User: The target is a flavodoxin from Romboutsia: MENKIAVIYKSKYGATKRYAGWIALKLDADLYEVSDIGKKDLKAYDTIIYGGPLYIGKIKGIKFITNNYEYIKEKNVCVFMVGMREFNDEYINFTLENNIPKEITDNIKIFYFRGKMNYQELSLKDKILMTGLRVSISNKKQSDISDDEKMILEVINKPIDYIDKKSIDILLNNVCSNNEEL
The starting minibinder is: MSDIIEWLKNKDEIEEFMKEFDKYADKFVKAAKSGGEGSKKKLKELWKKILKVINDNYEFALRYAFLKFFS

Co-folded model of the target and the binder:
């Protein structure tokens, strides 16, 4: 019995795209950037895996899943989020409650992976914000600079990379176990 | 938890900062892409306005950066 898998992501040159690529390769799945696939294409798949980065409390592109859920609710649906913070049940549950209706969340599988942040890859506008914060921090006495402010200064100088390819194994095992047993 | 949930629950002031920041930052980006000698004076004026917005709203500017880059 064939299990056709689609991996769908929202990202540009970021951690979400890398995770989506690794998952698709391991599962022999078709890979789509979310703007390149429509609801008609979903019919061909038994398993739908969507990945999006966290952005100001939003799972970017998640509406592709929630708006089309009626057409995919009988399929094996997995969602992964990519964030910079260590996994925390309270934070993840808060995020889910604000992004996905509970009836959908109760019937899909949720995963969390850590991403990366590279100042040099930010938009000019985002660099302006970070540079402006650096200027404001530079006016402070060293003893008054908080840990958060130190992190702003550090990220301007060097990239932070928490990407961990092994973190996808829990998703891969979940998808493979479903195919073999039931 | 490091206050991120609280910031997300109470983000109205952060969004007000974002709107005021974008007002000048978008103009700065446009002027920077245009180039030319007149652009240098305009960029300096916009930069001063951007710094004033950040300094006047420093707590919310800092929170916005964290929500945007360290979620």
């Amino acid at each position: 019995m064939e299990n056709k898998i689609a991996v769908i992501y929202k990202s540009k040159y970021g951690a979400t795209k890398r995770y989506a690529g690794w998952i698709a390769l391991k599962l022999d799945a078709d890979l789509y950037e979310v703007s390149d696939i429509g609801k008609k294409d979903l019919k061909a798949y038994d398993t739908i895996i969507y990945g999006g980065p966290l952005y100001i409390g939003k799972i970017k592109g998640i509406k592709f899943i929630t708006n089309n859920y009626e057409y995919i609710k009988e399929k094996n649906v997995c969602v992964f989020m990519v964030g910079m913070r260590e996994f925390n049940d309270e934070y993840i549950n808060f995020t889910l409650e604000n992004n996905i209706p509970k009836e959908i969340t109760d019937n899909i599988k949720i995963f969390y992976f850590r991403g990366k942040m590279n100042y040099q890859e930010l938009s000019l506008k985002d660099k302006i914000l970070m540079t402006g914060l650096r200027v404001s921090i530079s006016n402070k006495k060293q003893s008054d600079i908080s840990d958060d402010e130190k992190m702003i200064l550090e990220v301007i100088n060097k990239p932070i990379d928490y990407i961990d390819k092994k973190s996808i194994d829990i998703l891969l095992n979940n998808v493979c176990s479903n195919n073999e047993e039931l | 938890m490091s206050d991120i949930i609280e910031w997300l629950k109470n983000k109205d002031e952060i969004e007000e900062f974002m709107k005021e920041f974008d007002k000048y930052a978008d103009k700065f980006v446009k002027a920077a892409k245009s180039g030319g000698e007149g652009s240098k004076k305009k960029l300096k004026e916009l930069w001063k306005k951007i710094l004033k917005v950040i300094n006047d709203n420093y707590e919310f500017a800092l929170r916005y950066a964290f929500l945007k880059f360290f979620s």
Where do they meet?

Model: The binder's second and third helices cover the target's helical stretch from L124 to S136, with the third also reaching E149 and I152. The binder's tail lies against target M84 and R85, and its first helix rests on target Y91 and F94. All structures here are models, and the effects on binding are predicted by scoring them, not measured.

User: What do A65F and S71P do?

Model: A65, in helix 3, only grazes target L129, M130, L133 and I152. The terminal S71 touches target L54 and makes backbone hydrogen bonds with M84 and R85. The double mutant is predicted to bind more tightly and becomes the template, the best design so far, on which new mutations are made. F65 packs against target M130, L133 and I152, probably filling hydrophobic space. P71 keeps the hydrogen bonds and adds packing on target M84. Either could supply the gain.

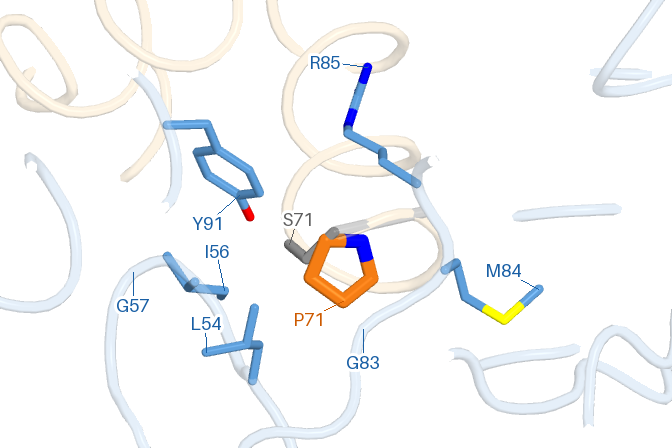
S71P near target L54, M84 and R85, with the old side chain gray, the new one orange and target residues blue. These views use one predicted model apiece and draw its polar contacts as dashes; the text goes by what most predictions agree on, which may be fewer bonds.

User: What about F21V with L51N?

Model: F21, in helix 2, covers target I128 and L129, while L51, in helix 3, lies on target G132 and V135. Predicted affinity falls sharply, so the template stays. V21 has no stable contact and N51 hardly reaches the surface. Smaller or polar side chains probably leave this nonpolar face poorly covered.

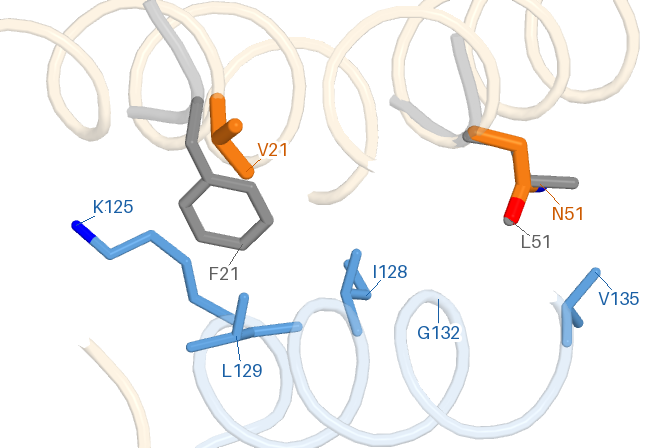
F21V and L51N beside target I128, L129, G132 and V135.

User: And D26R with L51M?

Model: D26, in helix 2, forms a salt bridge with target K125, and L51 meets target G132 and V135. Predicted affinity is essentially unchanged, and the template stands. Methionine preserves leucine's contacts. R26 puts a positive charge near target K125, which suggests the bridge is dispensable, unless the mutations offset each other.

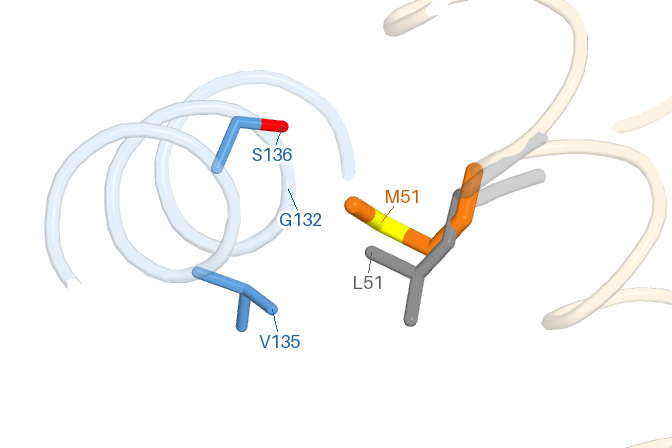
L51M beside target G132, V135 and S136.

User: How do L8V and A25L fare?

Model: L8, in helix 1, touches target G57 and F94, and A25, in helix 2, touches target K125. This variant is predicted to bind more weakly and is dropped. V8 keeps its partners and L25 adds target I128, but binder F17 and F21 lose contact with target L129 and I128, respectively. The larger L25 may displace its neighbors.

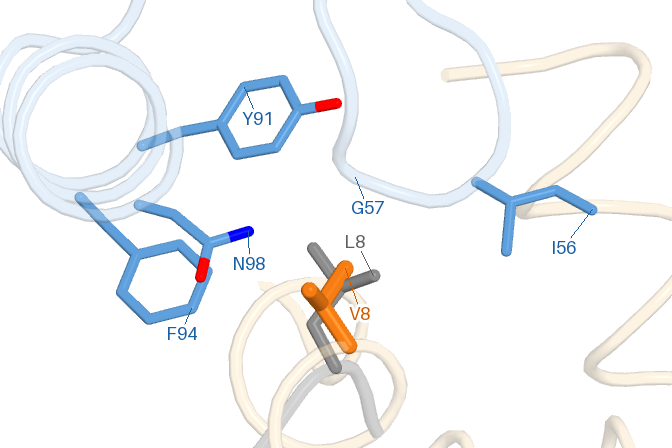
L8V near target G57 and F94.

User: What happens with F21M and D26N?

Model: F21 rests on target I128 and L129, and D26 pairs with target K125. Predicted affinity decreases, so neither is kept. M21 holds only target L129, and N26 replaces the salt bridge with a hydrogen bond. Since the variant with R26 holds level, losing the ring is the likelier cause.

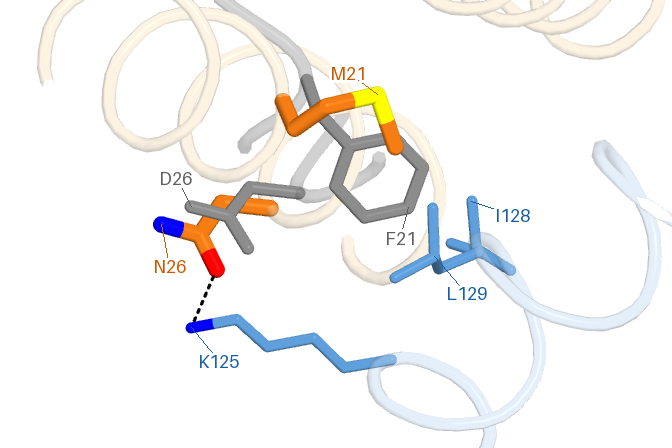
F21M and D26N with target K125, I128 and L129.

User: And F21I with K68L?

Model: F21 spans target I128 and L129. K68, in helix 3, lies on target Y55 and forms a salt bridge with D126. The pair is predicted to bind more weakly and is set aside. I21 also misses target I128. L68 touches target Y55, L122 and D126, but cannot balance the aspartate's charge. Both losses may matter.

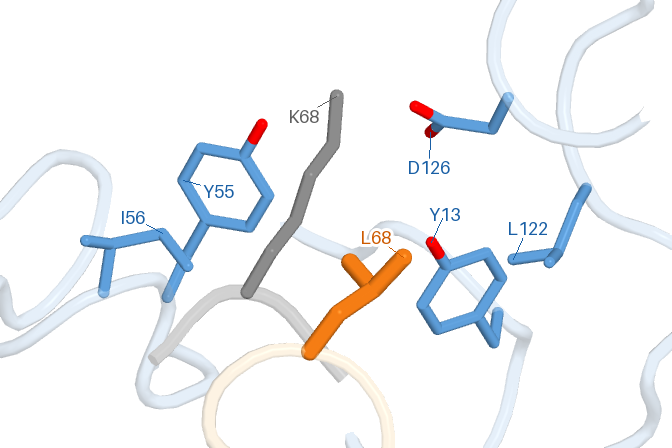
K68L among target Y55, L122 and D126.

User: What do F65H and K68P do?

Model: F65 sits against target M130, L133 and I152, and K68 against target Y55 and D126. Predicted affinity falls steeply, leaving the template in place. The binder shifts: H65 now meets target R85 and Y91, and P68 meets target I56, L129 and L133. Histidine is more polar, while proline removes the salt bridge and can distort a helix, so either might unseat it.

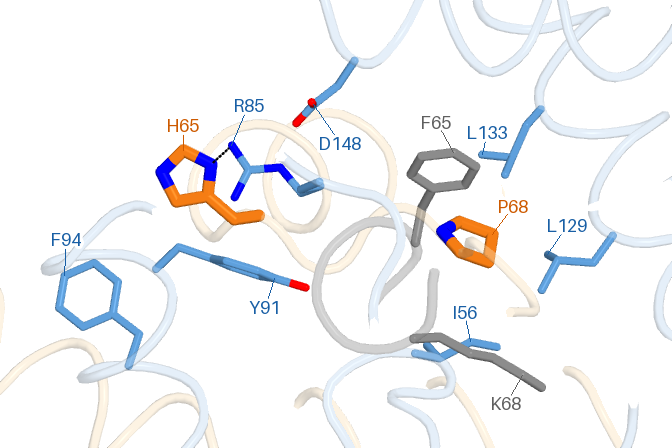
F65H and K68P near target I56, R85, Y91, L129 and L133, with the old binder overlaid on the new pose.

User: What about F69L and F70M?

Model: F69, ending helix 3, touches target M117, L122, D126 and M130. F70, in the tail, touches target M84, M151, V155 and I160, and makes a backbone hydrogen bond to R85. Predicted affinity rises, and this becomes the template. L69 retains its partners except target M117, which M70 and F65 now reach. M70 keeps only target M84 of its former partners. Slimmer, flexible side chains may fit better, though the contacts alone don't explain the gain.

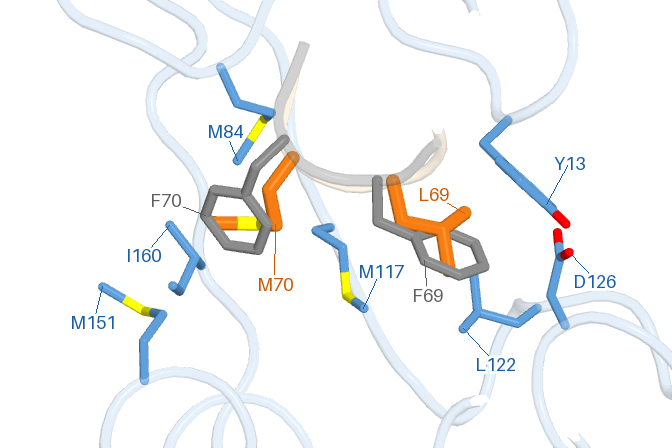
F69L and F70M among target M84, M117, L122, D126 and M151.

User: And M70L with P71M?

Model: In the tail, M70 touches target M84 and M117, while P71 packs on target L54 and M84 and hydrogen-bonds to the M84 and R85 backbone. The result is predicted to bind much more weakly and is discarded. L70 exchanges target M84 for M151. M71 turns toward target R85 and Y91, keeping only the hydrogen bond to M84. The tail probably loses its close fit around that methionine.

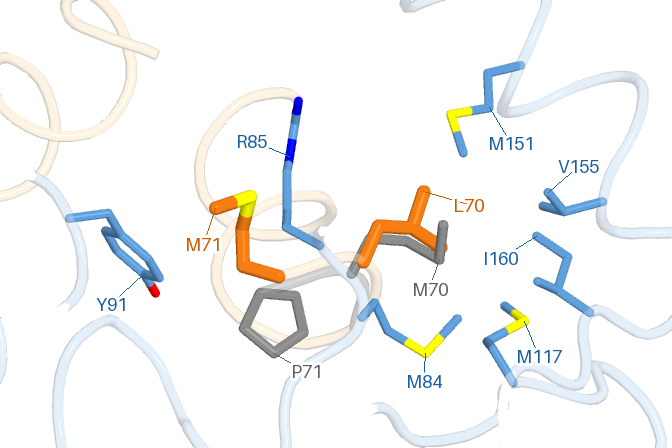
M70L and P71M near target M84, R85, Y91, M117 and M151.

User: How do S2T and I5G fare?

Model: S2, just before helix 1, brushes target E90. I5, within that helix, packs on target E90, Y91 and F94. Predicted affinity decreases, and the template holds. T2 remains marginal, while G5 makes no lasting contact. Glycine is the likelier cause, since it removes hydrophobic packing and tends to loosen helices.

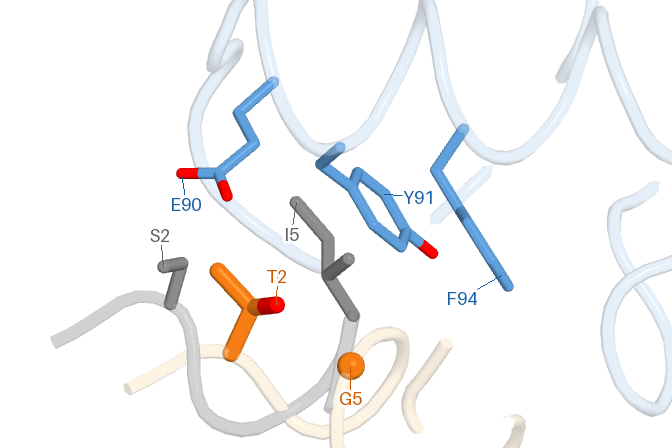
S2T and I5G facing target E90, Y91 and F94.

User: What happens with D26Y and F65V?

Model: D26 pairs with target K125, and F65 contacts target M117, M130, L133 and I152. This design is predicted to bind more weakly and is not kept. Y26 finds no steady partner. V65 gains target L129 but loses M117, as does binder M70. Valine may be too small for this space, though Y26 could contribute.

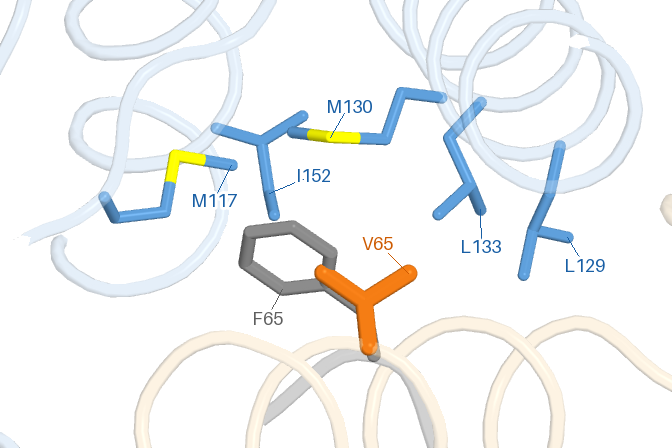
F65V among target M117, L129, M130, L133 and I152.

User: And L8N with Y58W?

Model: L8 touches target G57 and F94. Binder Y58, in helix 3, lies along target L133, S136 and K140 and hydrogen-bonds to E149. Predicted affinity falls, so the template remains. W58 keeps the hydrogen bond and trades target K140 for I137. N8 only skims target F94, and binder I5 and K9 also lose contacts, so poorer helix 1 packing is a plausible cause.

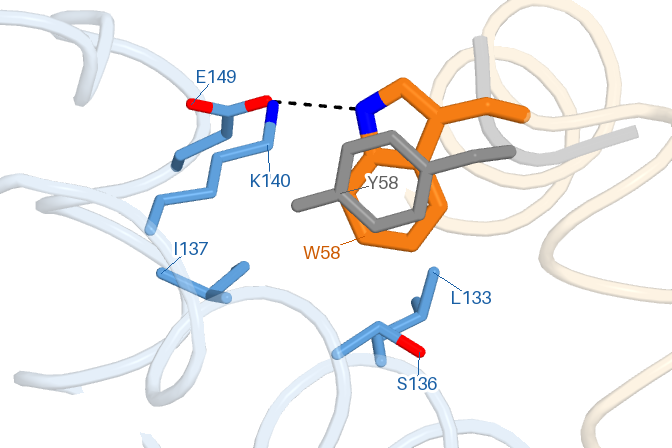
Y58W beside target L133, S136, I137, K140 and E149.

User: What do F28R and L67S do?

Model: F28, in helix 2, covers target I128. L67, in helix 3, packs on target I56 and shares a backbone hydrogen bond with it. Predicted affinity decreases greatly, and both are dropped. R28 scarcely reaches its isoleucine, and S67 keeps only the hydrogen bond. Polar side chains likely leave both isoleucines exposed.

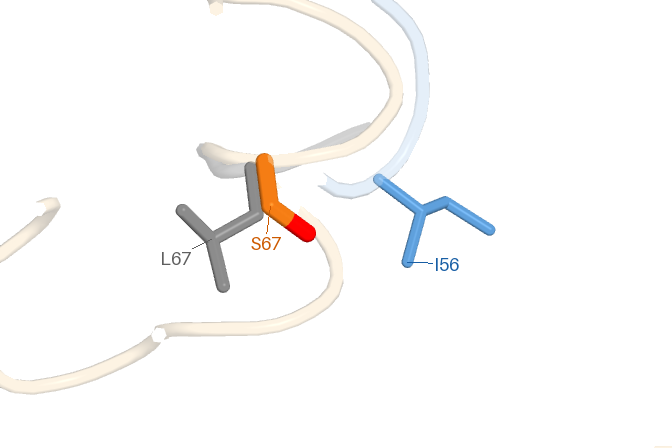
L67S next to target I56.

User: What about L51M with L62V?

Model: In helix 3, L51 meets target G132 and V135, and L62 meets target E149 and I152. The variant is predicted to bind about as tightly, so the template stays. M51 again preserves the contacts. V62 loses target E149 but holds I152, which may be the more useful partner for a nonpolar residue.

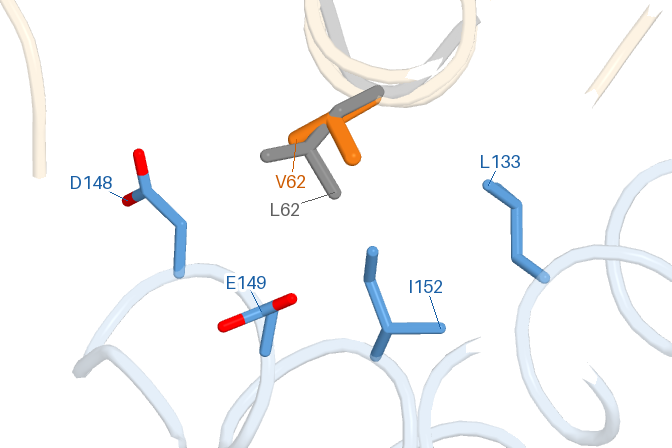
L62V near target E149 and I152.

User: And V29D with K68M?

Model: V29, in helix 2, touches target L124 and K125. K68 lies on target Y55 and pairs with D126, although the like-charged target K12 is nearby. Predicted affinity falls, and neither mutation is carried forward. D29 touches only target L124, forming no bridge to K125. M68 packs on target Y55 and D126 without a charge. The lost salt bridge and an acid against leucine could each be costly.

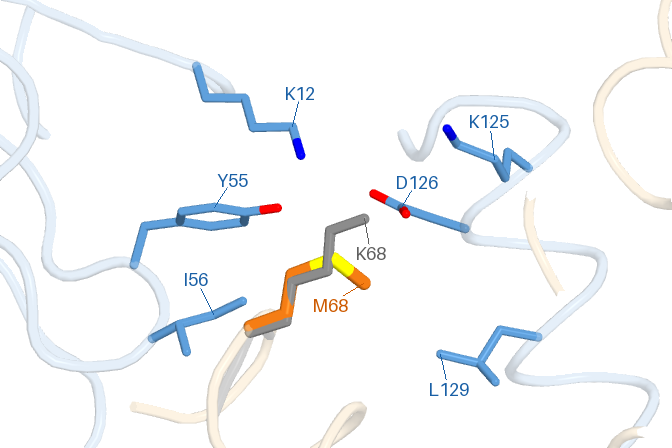
K68M near target K12, Y55 and D126.

User: How do D22W and K68W fare?

Model: D22, in helix 2, forms a salt bridge with target K125, as K68 does with target D126. The pair is predicted to bind more weakly and is set aside. W22 packs on target K125, while W68 packs on target Y55 and I56 and hydrogen-bonds to D126. These contacts apparently do not make up for the lost charge pairs.

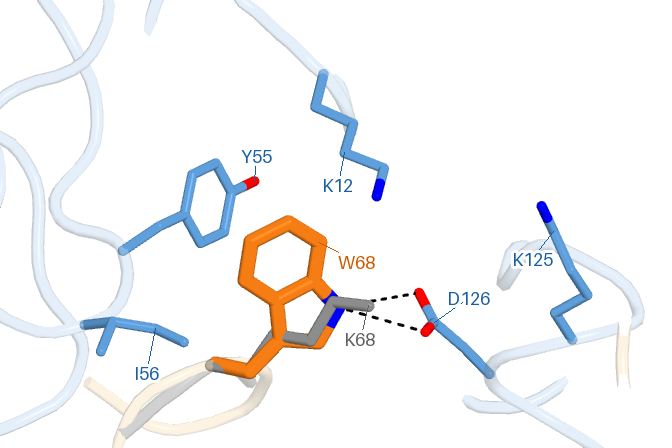
K68W beside target Y55, I56 and D126.

User: Which design comes out best?

Model: The template carrying A65F, F69L, F70M and S71P, which has a confidently modelled interface and is predicted to bind more tightly than the start: MSDIIEWLKNKDEIEEFMKEFDKYADKFVKAAKSGGEGSKKKLKELWKKILKVINDNYEFALRYFFLKLMP

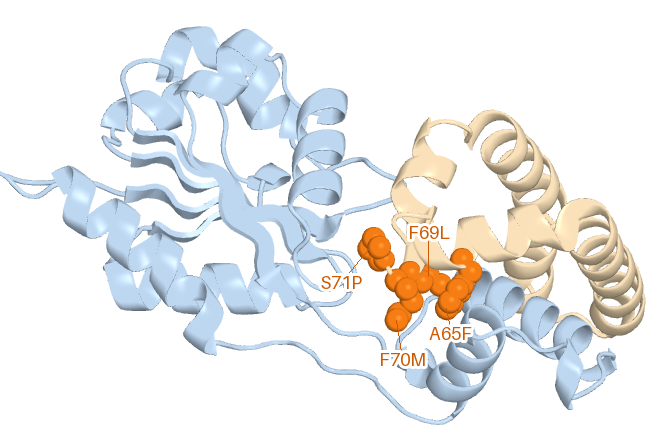
The final complex, with the target pale blue, the binder pale orange and side chains that differ from the start as orange spheres.

User: What does this target want from a binder?

Model: The predictions favor broad hydrophobic coverage, although the mutations come in pairs, so individual roles are inferred. They favor binder F65 against target M130, L133 and I152, followed by L69, M70 and P71, with the tail hydrogen-bonded to the backbone of target M84 and R85. Binder F21 and F28 cover target I128, L67 covers target I56, and I5 and L8 cover target F94.

Among charges, binder K68 opposite target D126 has the most support, since every variant replacing it is predicted to bind more weakly. Binder position 26 seems less demanding, 51 accepts leucine or methionine, and 62 leucine or valine. The predictions argue against shrinking 21 or 65, glycine at 5, proline at 68, and polar side chains on the target's nonpolar patches.